User: A phenylalanine sits among the nonpolar side chains of a largely helical site on an HPt domain-containing protein from Sphingobacteriales. How does this 76-residue minibinder meet it?

Target: MDNAGFKLDLSYLKDVASGSDEFMIDMIDLFLDQTPAYFEQMEQFITEEDWSKVADIAHKIKPTLAFMGVDSARESMAEIEQNARNLINLETISPAFQLLKEMSVHLYKQLEEVKASLQNPS

Starting binder: GMSAARTADAYLRILEGLIRQIRRHPDDPAIRAKSLEHIDHYEEQLRELAARHPISGSAAREFRRLQRIIARLRRQ

In silico complex, binder last:
């Protein structure tokens, strides 16, 4: 489960949700609906070396990772944003993004499991 | 896929939850700062969605109500 080097901590999201499983499901659905498309866009902008757009999309993804409790991913995304915005360390962006992309596959699976548990509690 | 309508409703629920978070922790500046940052993000996301897709009259009224509450919270 933790083979991508991240820890999913839903305590903040649960606190904001105040016991509402519907809120939790809505948040997970929103994340799963939007985030894969954002990663696809980001990958394309990196390939095109459009660093301004890389920074813009990283800026958009960053807070959603924080809200879902994946602070290590948020930190990596923030570093990509800063590097792309300032045109520094550009050679590090593609490798850092690929690690985040691999992490995202595991994150989506964990969130689907959380959603399923909320919809079918034992 | 989520529809534009379901997405708008999700954003509204998120904003309401974050407002509640600030109110539940009135003496915690770290929670206030974190929650306001998320409010800024989701408020902008809903504004962008509404610019591209019609949202219902009831959703628009709720958004305006929450924006007034958020403005008051920022002044505290």
């Amino acid at each position: 489960m933790d083979n991508a080097g991240f820890k999913l901590d839903l305590s903040y999201l649960k606190d904001v949700a105040s016991g509402s499983d519907e809120f939790m499901i809505d948040m997970i659905d929103l994340f799963l609906d939007q985030t894969p498309a954002y990663f696809e866009q980001m990958e394309q902008f990196i390939t095109e070396e459009d660093w301004s757009k890389v920074a813009d999309i990283a800026h958009k993804i960053k807070p959603t990772l924080a809200f879902m409790g994946v602070d290590s991913a948020r930190e990596s995304m923030a570093e990509i944003e800063q590097n792309a915005r300032n045109l520094i360390n550009l050679e590090t962006i593609s490798p850092a993004f690929q690690l985040l992309k691999e992490m995202s596959v595991h994150l989506y699976k964990q969130l689907e499991e959380v959603k399923a548990s909320l919809q079918n509690p034992s | 896929g989520m529809s534009a309508a379901r997405t708008a409703d999700a954003y509204l629920r998120i904003l309401e939850g974050l407002i509640r978070q600030i109110r539940r922790h009135p003496d915690d500046p770290a929670i206030r700062a974190k929650s306001l940052e998320h409010i800024d993000h989701y408020e902008e996301q809903l504004r962008e969605l509404a610019a591209r897709h019609p949202i219902s009259g009831s959703a628009a009224r709720e958004f305006r109500r929450l924006q007034r509450i958020i403005a008051r919270l920022r002044r505290q």

Model: That is target F67, contacted by I14 and L18 from binder helix 1 and by H38 and Y42 from helix 2. Nearby, binder arginines pair with target D15, D26 and D29. All structures and binding outcomes here come from computational prediction, not measurement. Each variant is built on and compared with the reference, the best binder so far, and its mutations carry forward only if it does better.

User: What does Y42->L do?

Model: Computed binding goes down. The tyrosine rests against target F67, whereas leucine finds no lasting partner, probably because it lacks the ring's reach.

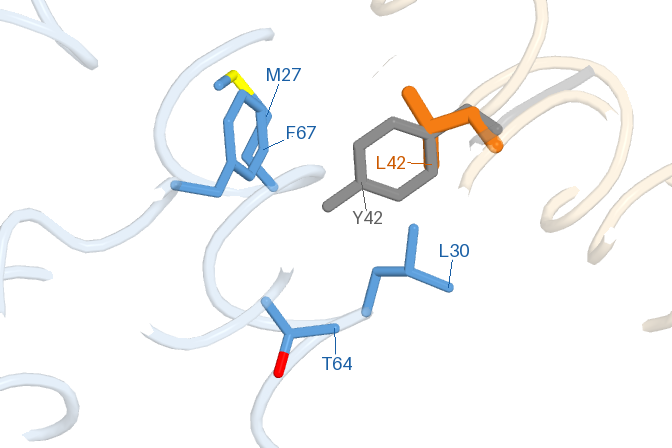
Y42->L beside target L30, T64 and F67, with the old side chain gray, the new one orange and target residues blue. Only one of the repeated predictions is pictured each time, with dashes for its possible hydrogen bonds; the discussion ignores those that don't recur across predictions.

User: What about K34->R with Q45->V, both on helix 2?

Model: Computed binding holds level. Arginine keeps lysine's contact with target Y12 and adds a hydrogen bond to the A66 backbone, while valine loses glutamine's bond to target Y38. Gain and loss may cancel.

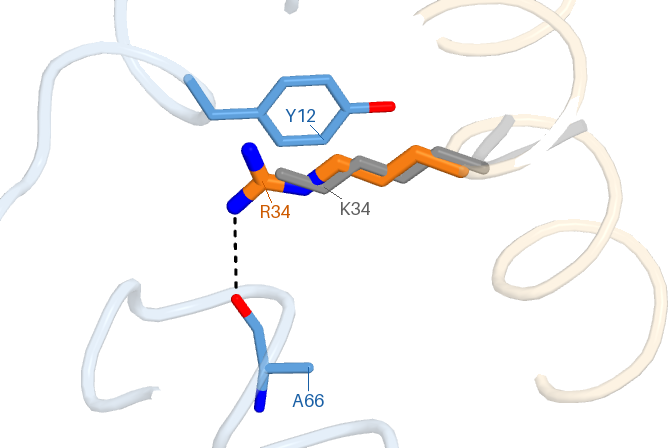
K34->R near target Y12 and A66.

User: And Q21->E on helix 1 with H41->Q on helix 2?

Model: The modelled interface is about as good as before. Glutamate trades a hydrogen bond to target D15 for an encounter between like charges, while still touching V16. Position 41 keeps target P63 but loses K60 and T64. The contacts don't explain why this costs so little.

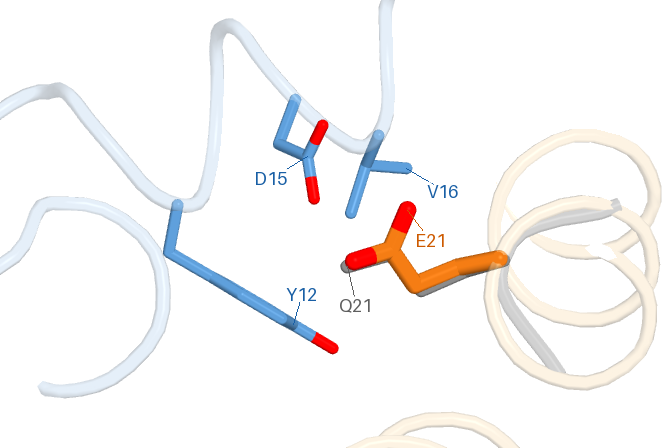
Q21->E with target Y12, D15 and V16.

User: How do A10->Y and S35->T fare together?

Model: Computed binding goes up, and this variant becomes the reference. On helix 1, alanine only grazes target D26, while tyrosine lies against D29 and L30. On helix 2, threonine preserves serine's hydrogen bond to target Y12. Binder H25 also gains a bond to target D15, though binder R6 loses its salt bridge. The ring plausibly helps by covering more surface, but neither mutation is tested alone.

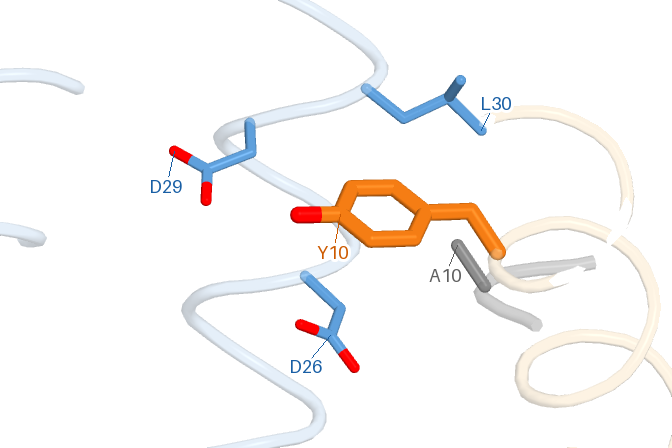
A10->Y alongside target D26, D29 and L30.

User: What happens with R13->K and G17->A on helix 1?

Model: The modelled interface deteriorates sharply, and the binder sits differently. Arginine's salt bridge to target D26 gives way to a lysine contact with L30. Alanine presses on target F23, which glycine only brushes. The added methyl may crowd a close approach, though either mutation could be responsible.

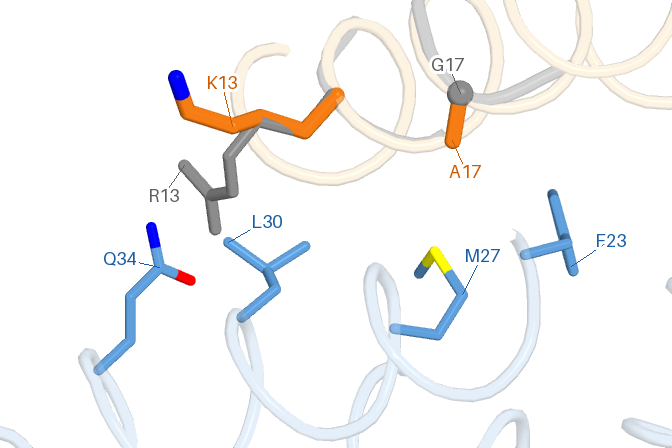
R13->K and G17->A with target F23, M27 and L30, the old binder laid onto the new pose.

User: What does H38->F do?

Model: The modelled interface improves, making this the reference. Both rings contact target Y12, A66 and F67, so the likely advantage is chemical: phenylalanine suits this greasy patch better than polar histidine, which is costly to strip of water.

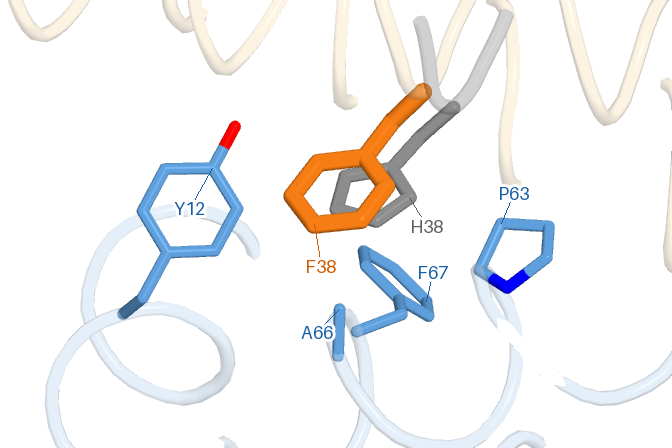
H38->F among target Y12, P63, A66 and F67.

User: And K34->V with H41->Q?

Model: Computed binding goes down steeply. Valine scarcely reaches target Y12, which lysine's long chain lies against, and glutamine keeps target P63 but loses K60. Since H41->Q is tolerated in an earlier pairing, suspicion falls on valine, without proof.

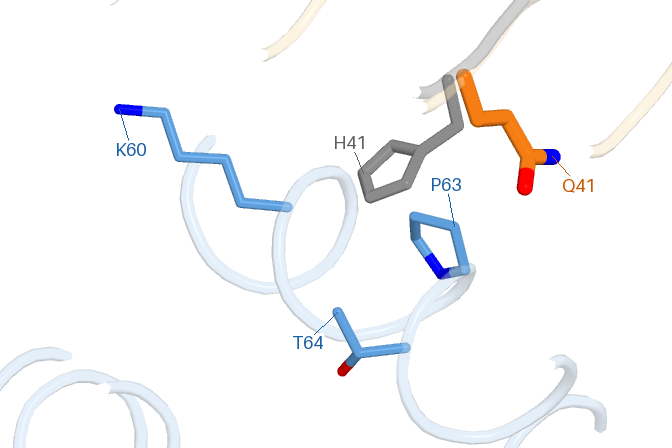
H41->Q near target K60, P63 and T64.

User: What about I14->A with Q21->H?

Model: Computed binding goes up, and both mutations join the reference. Alanine retains target M27 but gives up F67. Histidine loses glutamine's hydrogen bond to target D15 and instead nestles against Y12, D15 and V16. A flat ring may fit well there, or the smaller residue 14 may ease seating; their effects aren't separated.

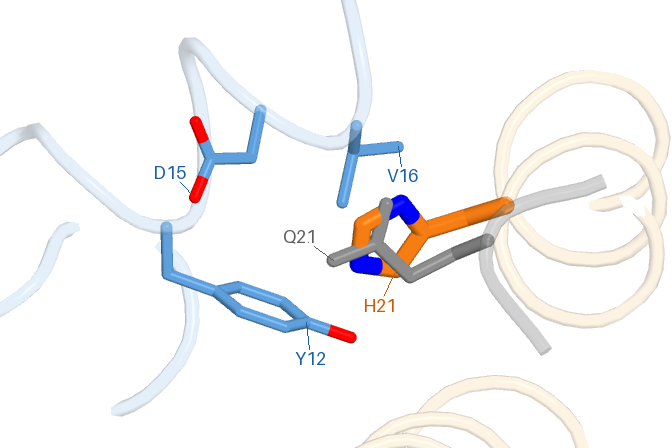
Q21->H beside target Y12, D15 and V16.

User: What does H21->V do at that position?

Model: The modelled interface deteriorates markedly. Valine holds target V16 but loses Y12 and D15. The binder shifts, and its M2 loses a backbone hydrogen bond to target D33. A short, branched side chain apparently cannot span this patch as histidine, glutamine and glutamate can.

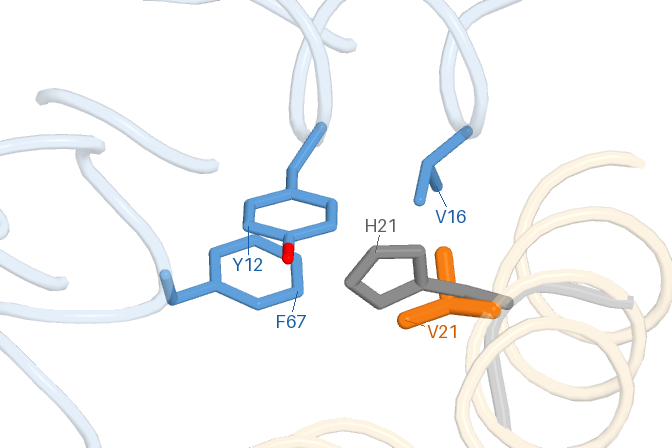
H21->V with target Y12, V16 and F67, the old binder laid onto the new pose.

User: How about Y42->K with E48->V on helix 2?

Model: Computed binding goes far down. The binder has no reliable placement, so its new contacts are unknown. The mutations remove both the ring against target F67 and the salt bridge to target K60. A charge beside F67 is plausibly unfavorable, but its share is unclear.

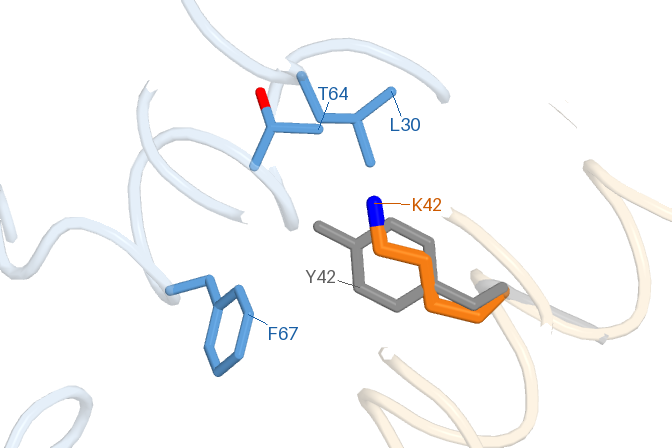
Y42->K near target L30, T64 and F67, the variant laid onto the earlier design's pose.

User: And Y10->N?

Model: Computed binding is essentially unchanged. Asparagine keeps target L30 but loses D26, while binder R6 regains its salt bridge to target D29, perhaps compensating. A ring seems optional here.

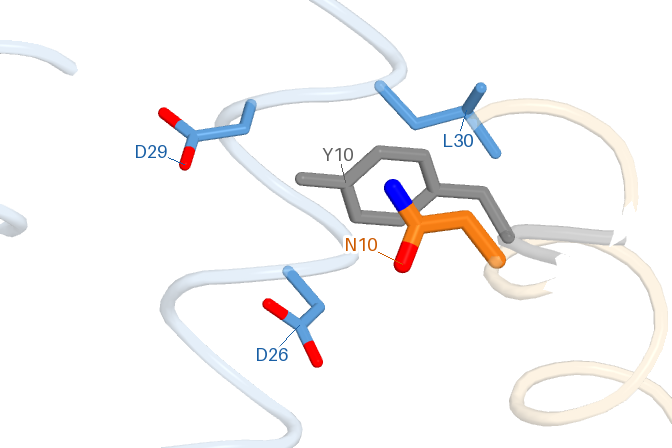
Y10->N facing target D26, D29 and L30.

User: What about R20->H on helix 1 with E37->R on helix 2?

Model: The modelled interface neither improves nor deteriorates. Position 20 has no persistent partner before or after. Reversing the charge at 37 removes a salt bridge to target R74, which apparently contributes little.

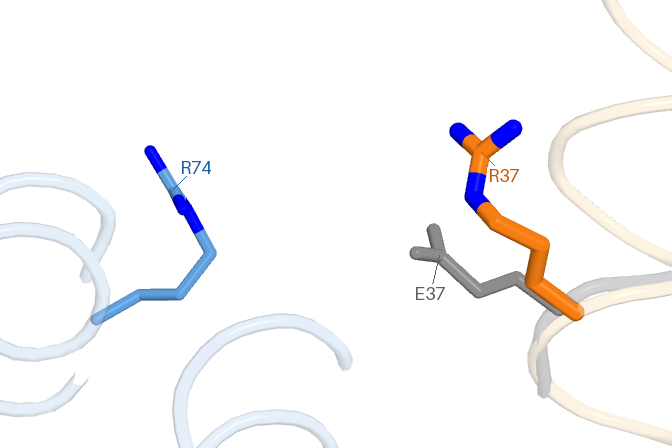
E37->R and target R74.

User: What follows from R24->V with F38->W?

Model: Computed binding goes down a long way. On helix 1, valine cannot replace arginine's hydrogen bonds to the target backbone at D15 and V16. Tryptophan keeps phenylalanine's partners, target Y12, P63, A66 and F67. The lost bonds, the bulkier ring or both may be to blame.

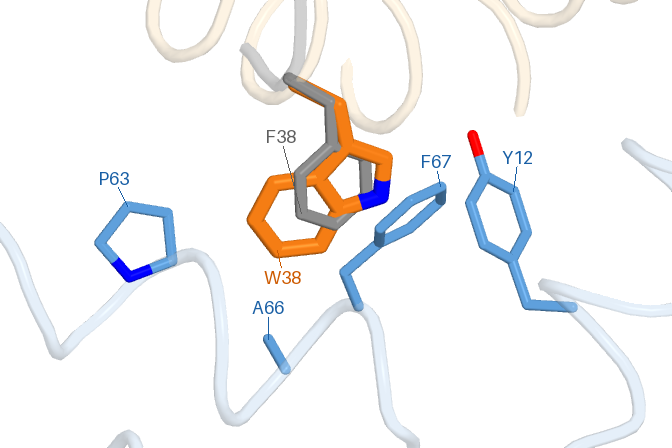
F38->W amid target Y12, P63, A66 and F67.

User: And E48->W alone?

Model: Computed binding stays about the same. The salt bridge to target K60 disappears, and tryptophan settles on nothing. That bridge looks dispensable, pointing toward Y42->K as the likelier problem in the earlier pair.

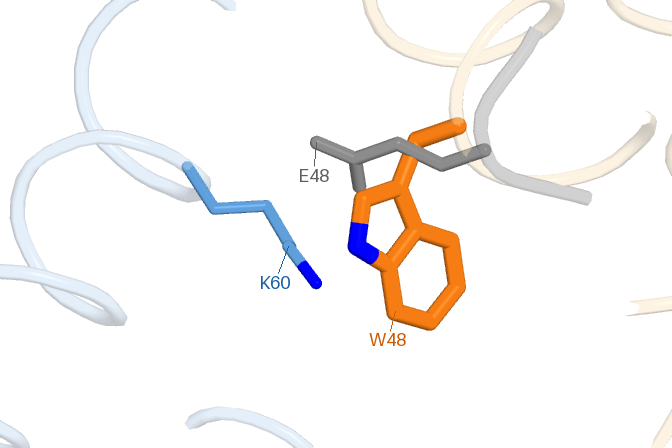
E48->W and target K60.

User: What do G1->S and M2->F do in the binder's opening loop?

Model: There is no real change in computed binding. Serine, like glycine, only skims target D33. Phenylalanine keeps methionine's contacts with target D29 and D33 and adds L30. The backbone hydrogen bond to D33 survives, presumably because it needs no particular side chain.

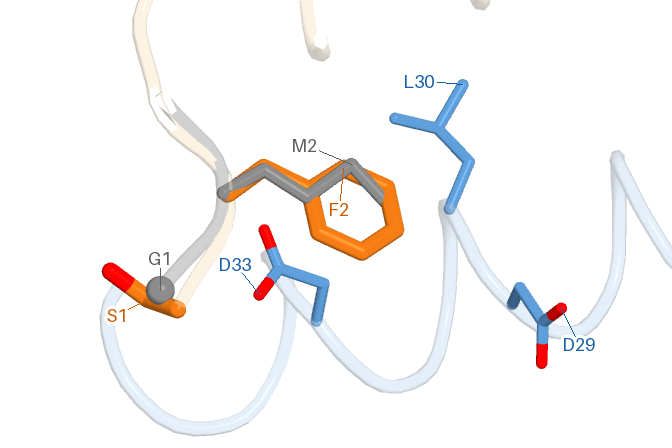
M2->F and G1->S beside target D29, L30 and D33.

User: What about Y42->F?

Model: The modelled interface holds its quality. Phenylalanine meets target F67 just as tyrosine does. Given the leucine result, the aromatic ring seems to matter more than the hydroxyl.

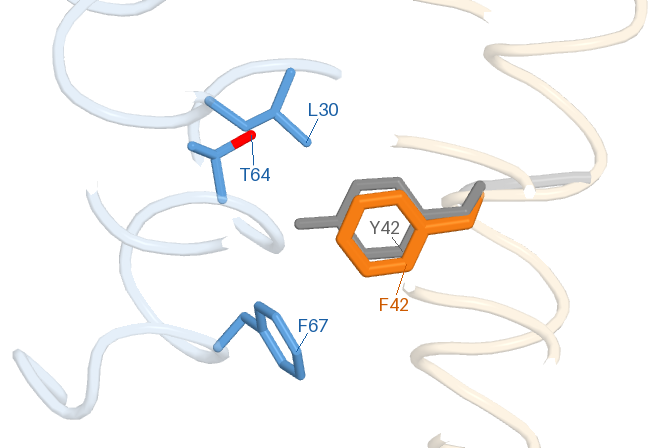
Y42->F with target L30, T64 and F67.

User: And K34->R by itself?

Model: Computed binding remains level. Either long side chain lies against target Y12, consistent with reach mattering more than the type of basic tip.

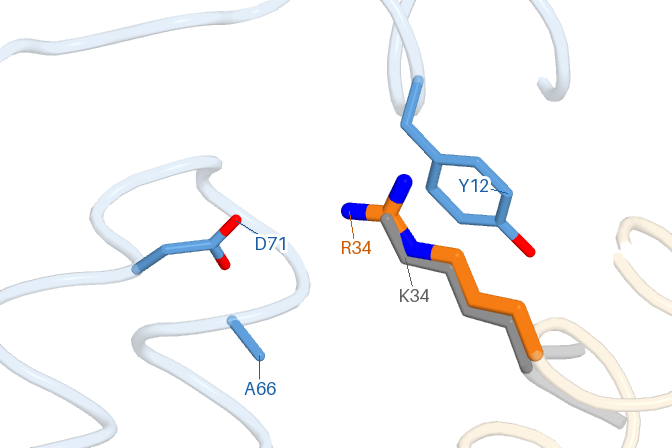
K34->R near target Y12, A66 and D71.

User: How do L18->Y and T35->D fare?

Model: The modelled interface deteriorates. Tyrosine keeps target V16 but loses leucine's contact with F67, while aspartate preserves the hydrogen bond to target Y12. Extra bulk at 18 or a new charge near the nonpolar patch could each explain it.

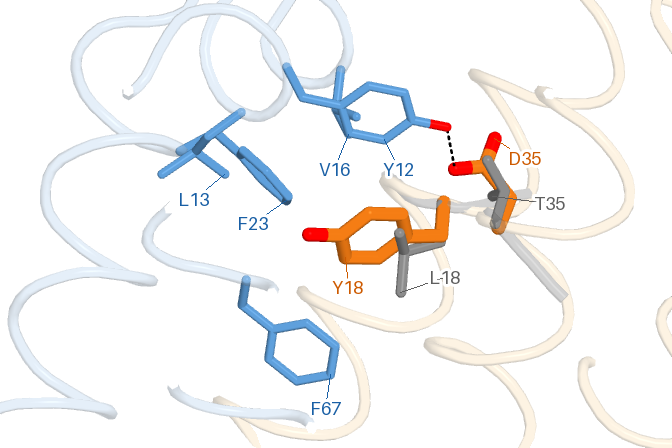
L18->Y and T35->D with target Y12, V16, F23 and F67.

User: What does R13->Y do?

Model: Computed binding hardly moves. The salt bridge to target D26 goes, but the ring lies against F23 and D26. Packing can apparently substitute, so the lost bridge alone may not explain the earlier lysine-containing variant.

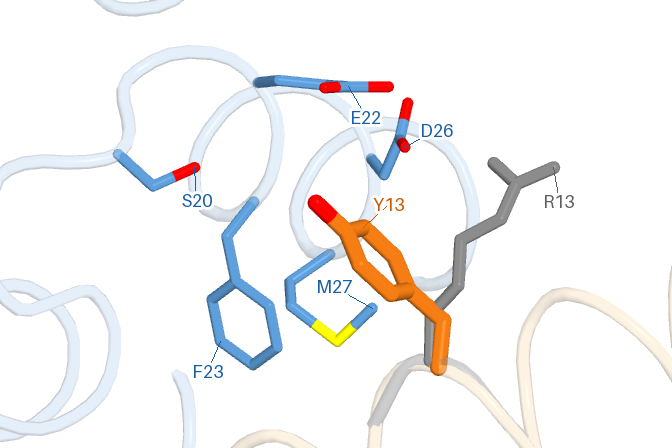
R13->Y beside target F23, D26 and M27.

User: Which design is best overall?

Model: The one carrying A10->Y, I14->A, Q21->H, S35->T and H38->F. Its computed binding is far above the start's, and its interface is predicted with confidence.

Final binder: GMSAARTADYYLRALEGLIRHIRRHPDDPAIRAKTLEFIDHYEEQLRELAARHPISGSAAREFRRLQRIIARLRRQ

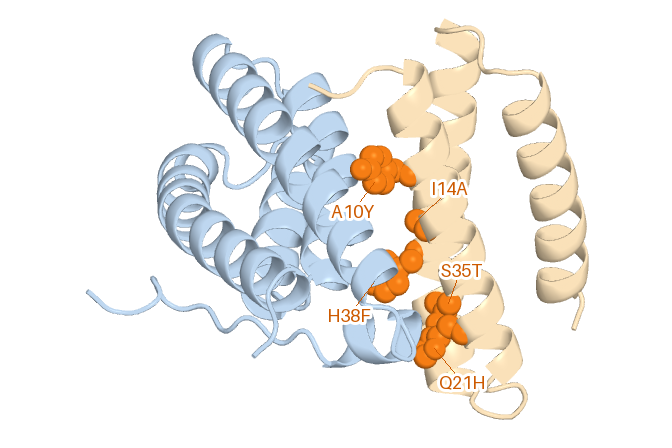
The whole final complex, with the target pale blue, the binder pale orange and side chains that differ from the start as orange spheres.

User: So what does this target want from a binder?

Model: The predictions favor snug coverage of target Y12, V16, A66 and F67. On the binder, the clearest preferences are phenylalanine at 38, an aromatic ring at 42 and histidine over valine at 21. Paired mutations suggest, less firmly, keeping leucine at 18, a long basic residue at 34, threonine at 35, small residues at 14 and 17, and arginine at 24 to bond with the target backbone.

Binder positions 2, 10 and 13, along the target's acidic helix, accept some alternatives, and the salt bridges from 37 and 48 each appear expendable. The changes to avoid are shortening 21 or removing the ring at 42, and probably shortening 24 or 34, enlarging 17, 18 or 38, or placing a charge at 35 or 42.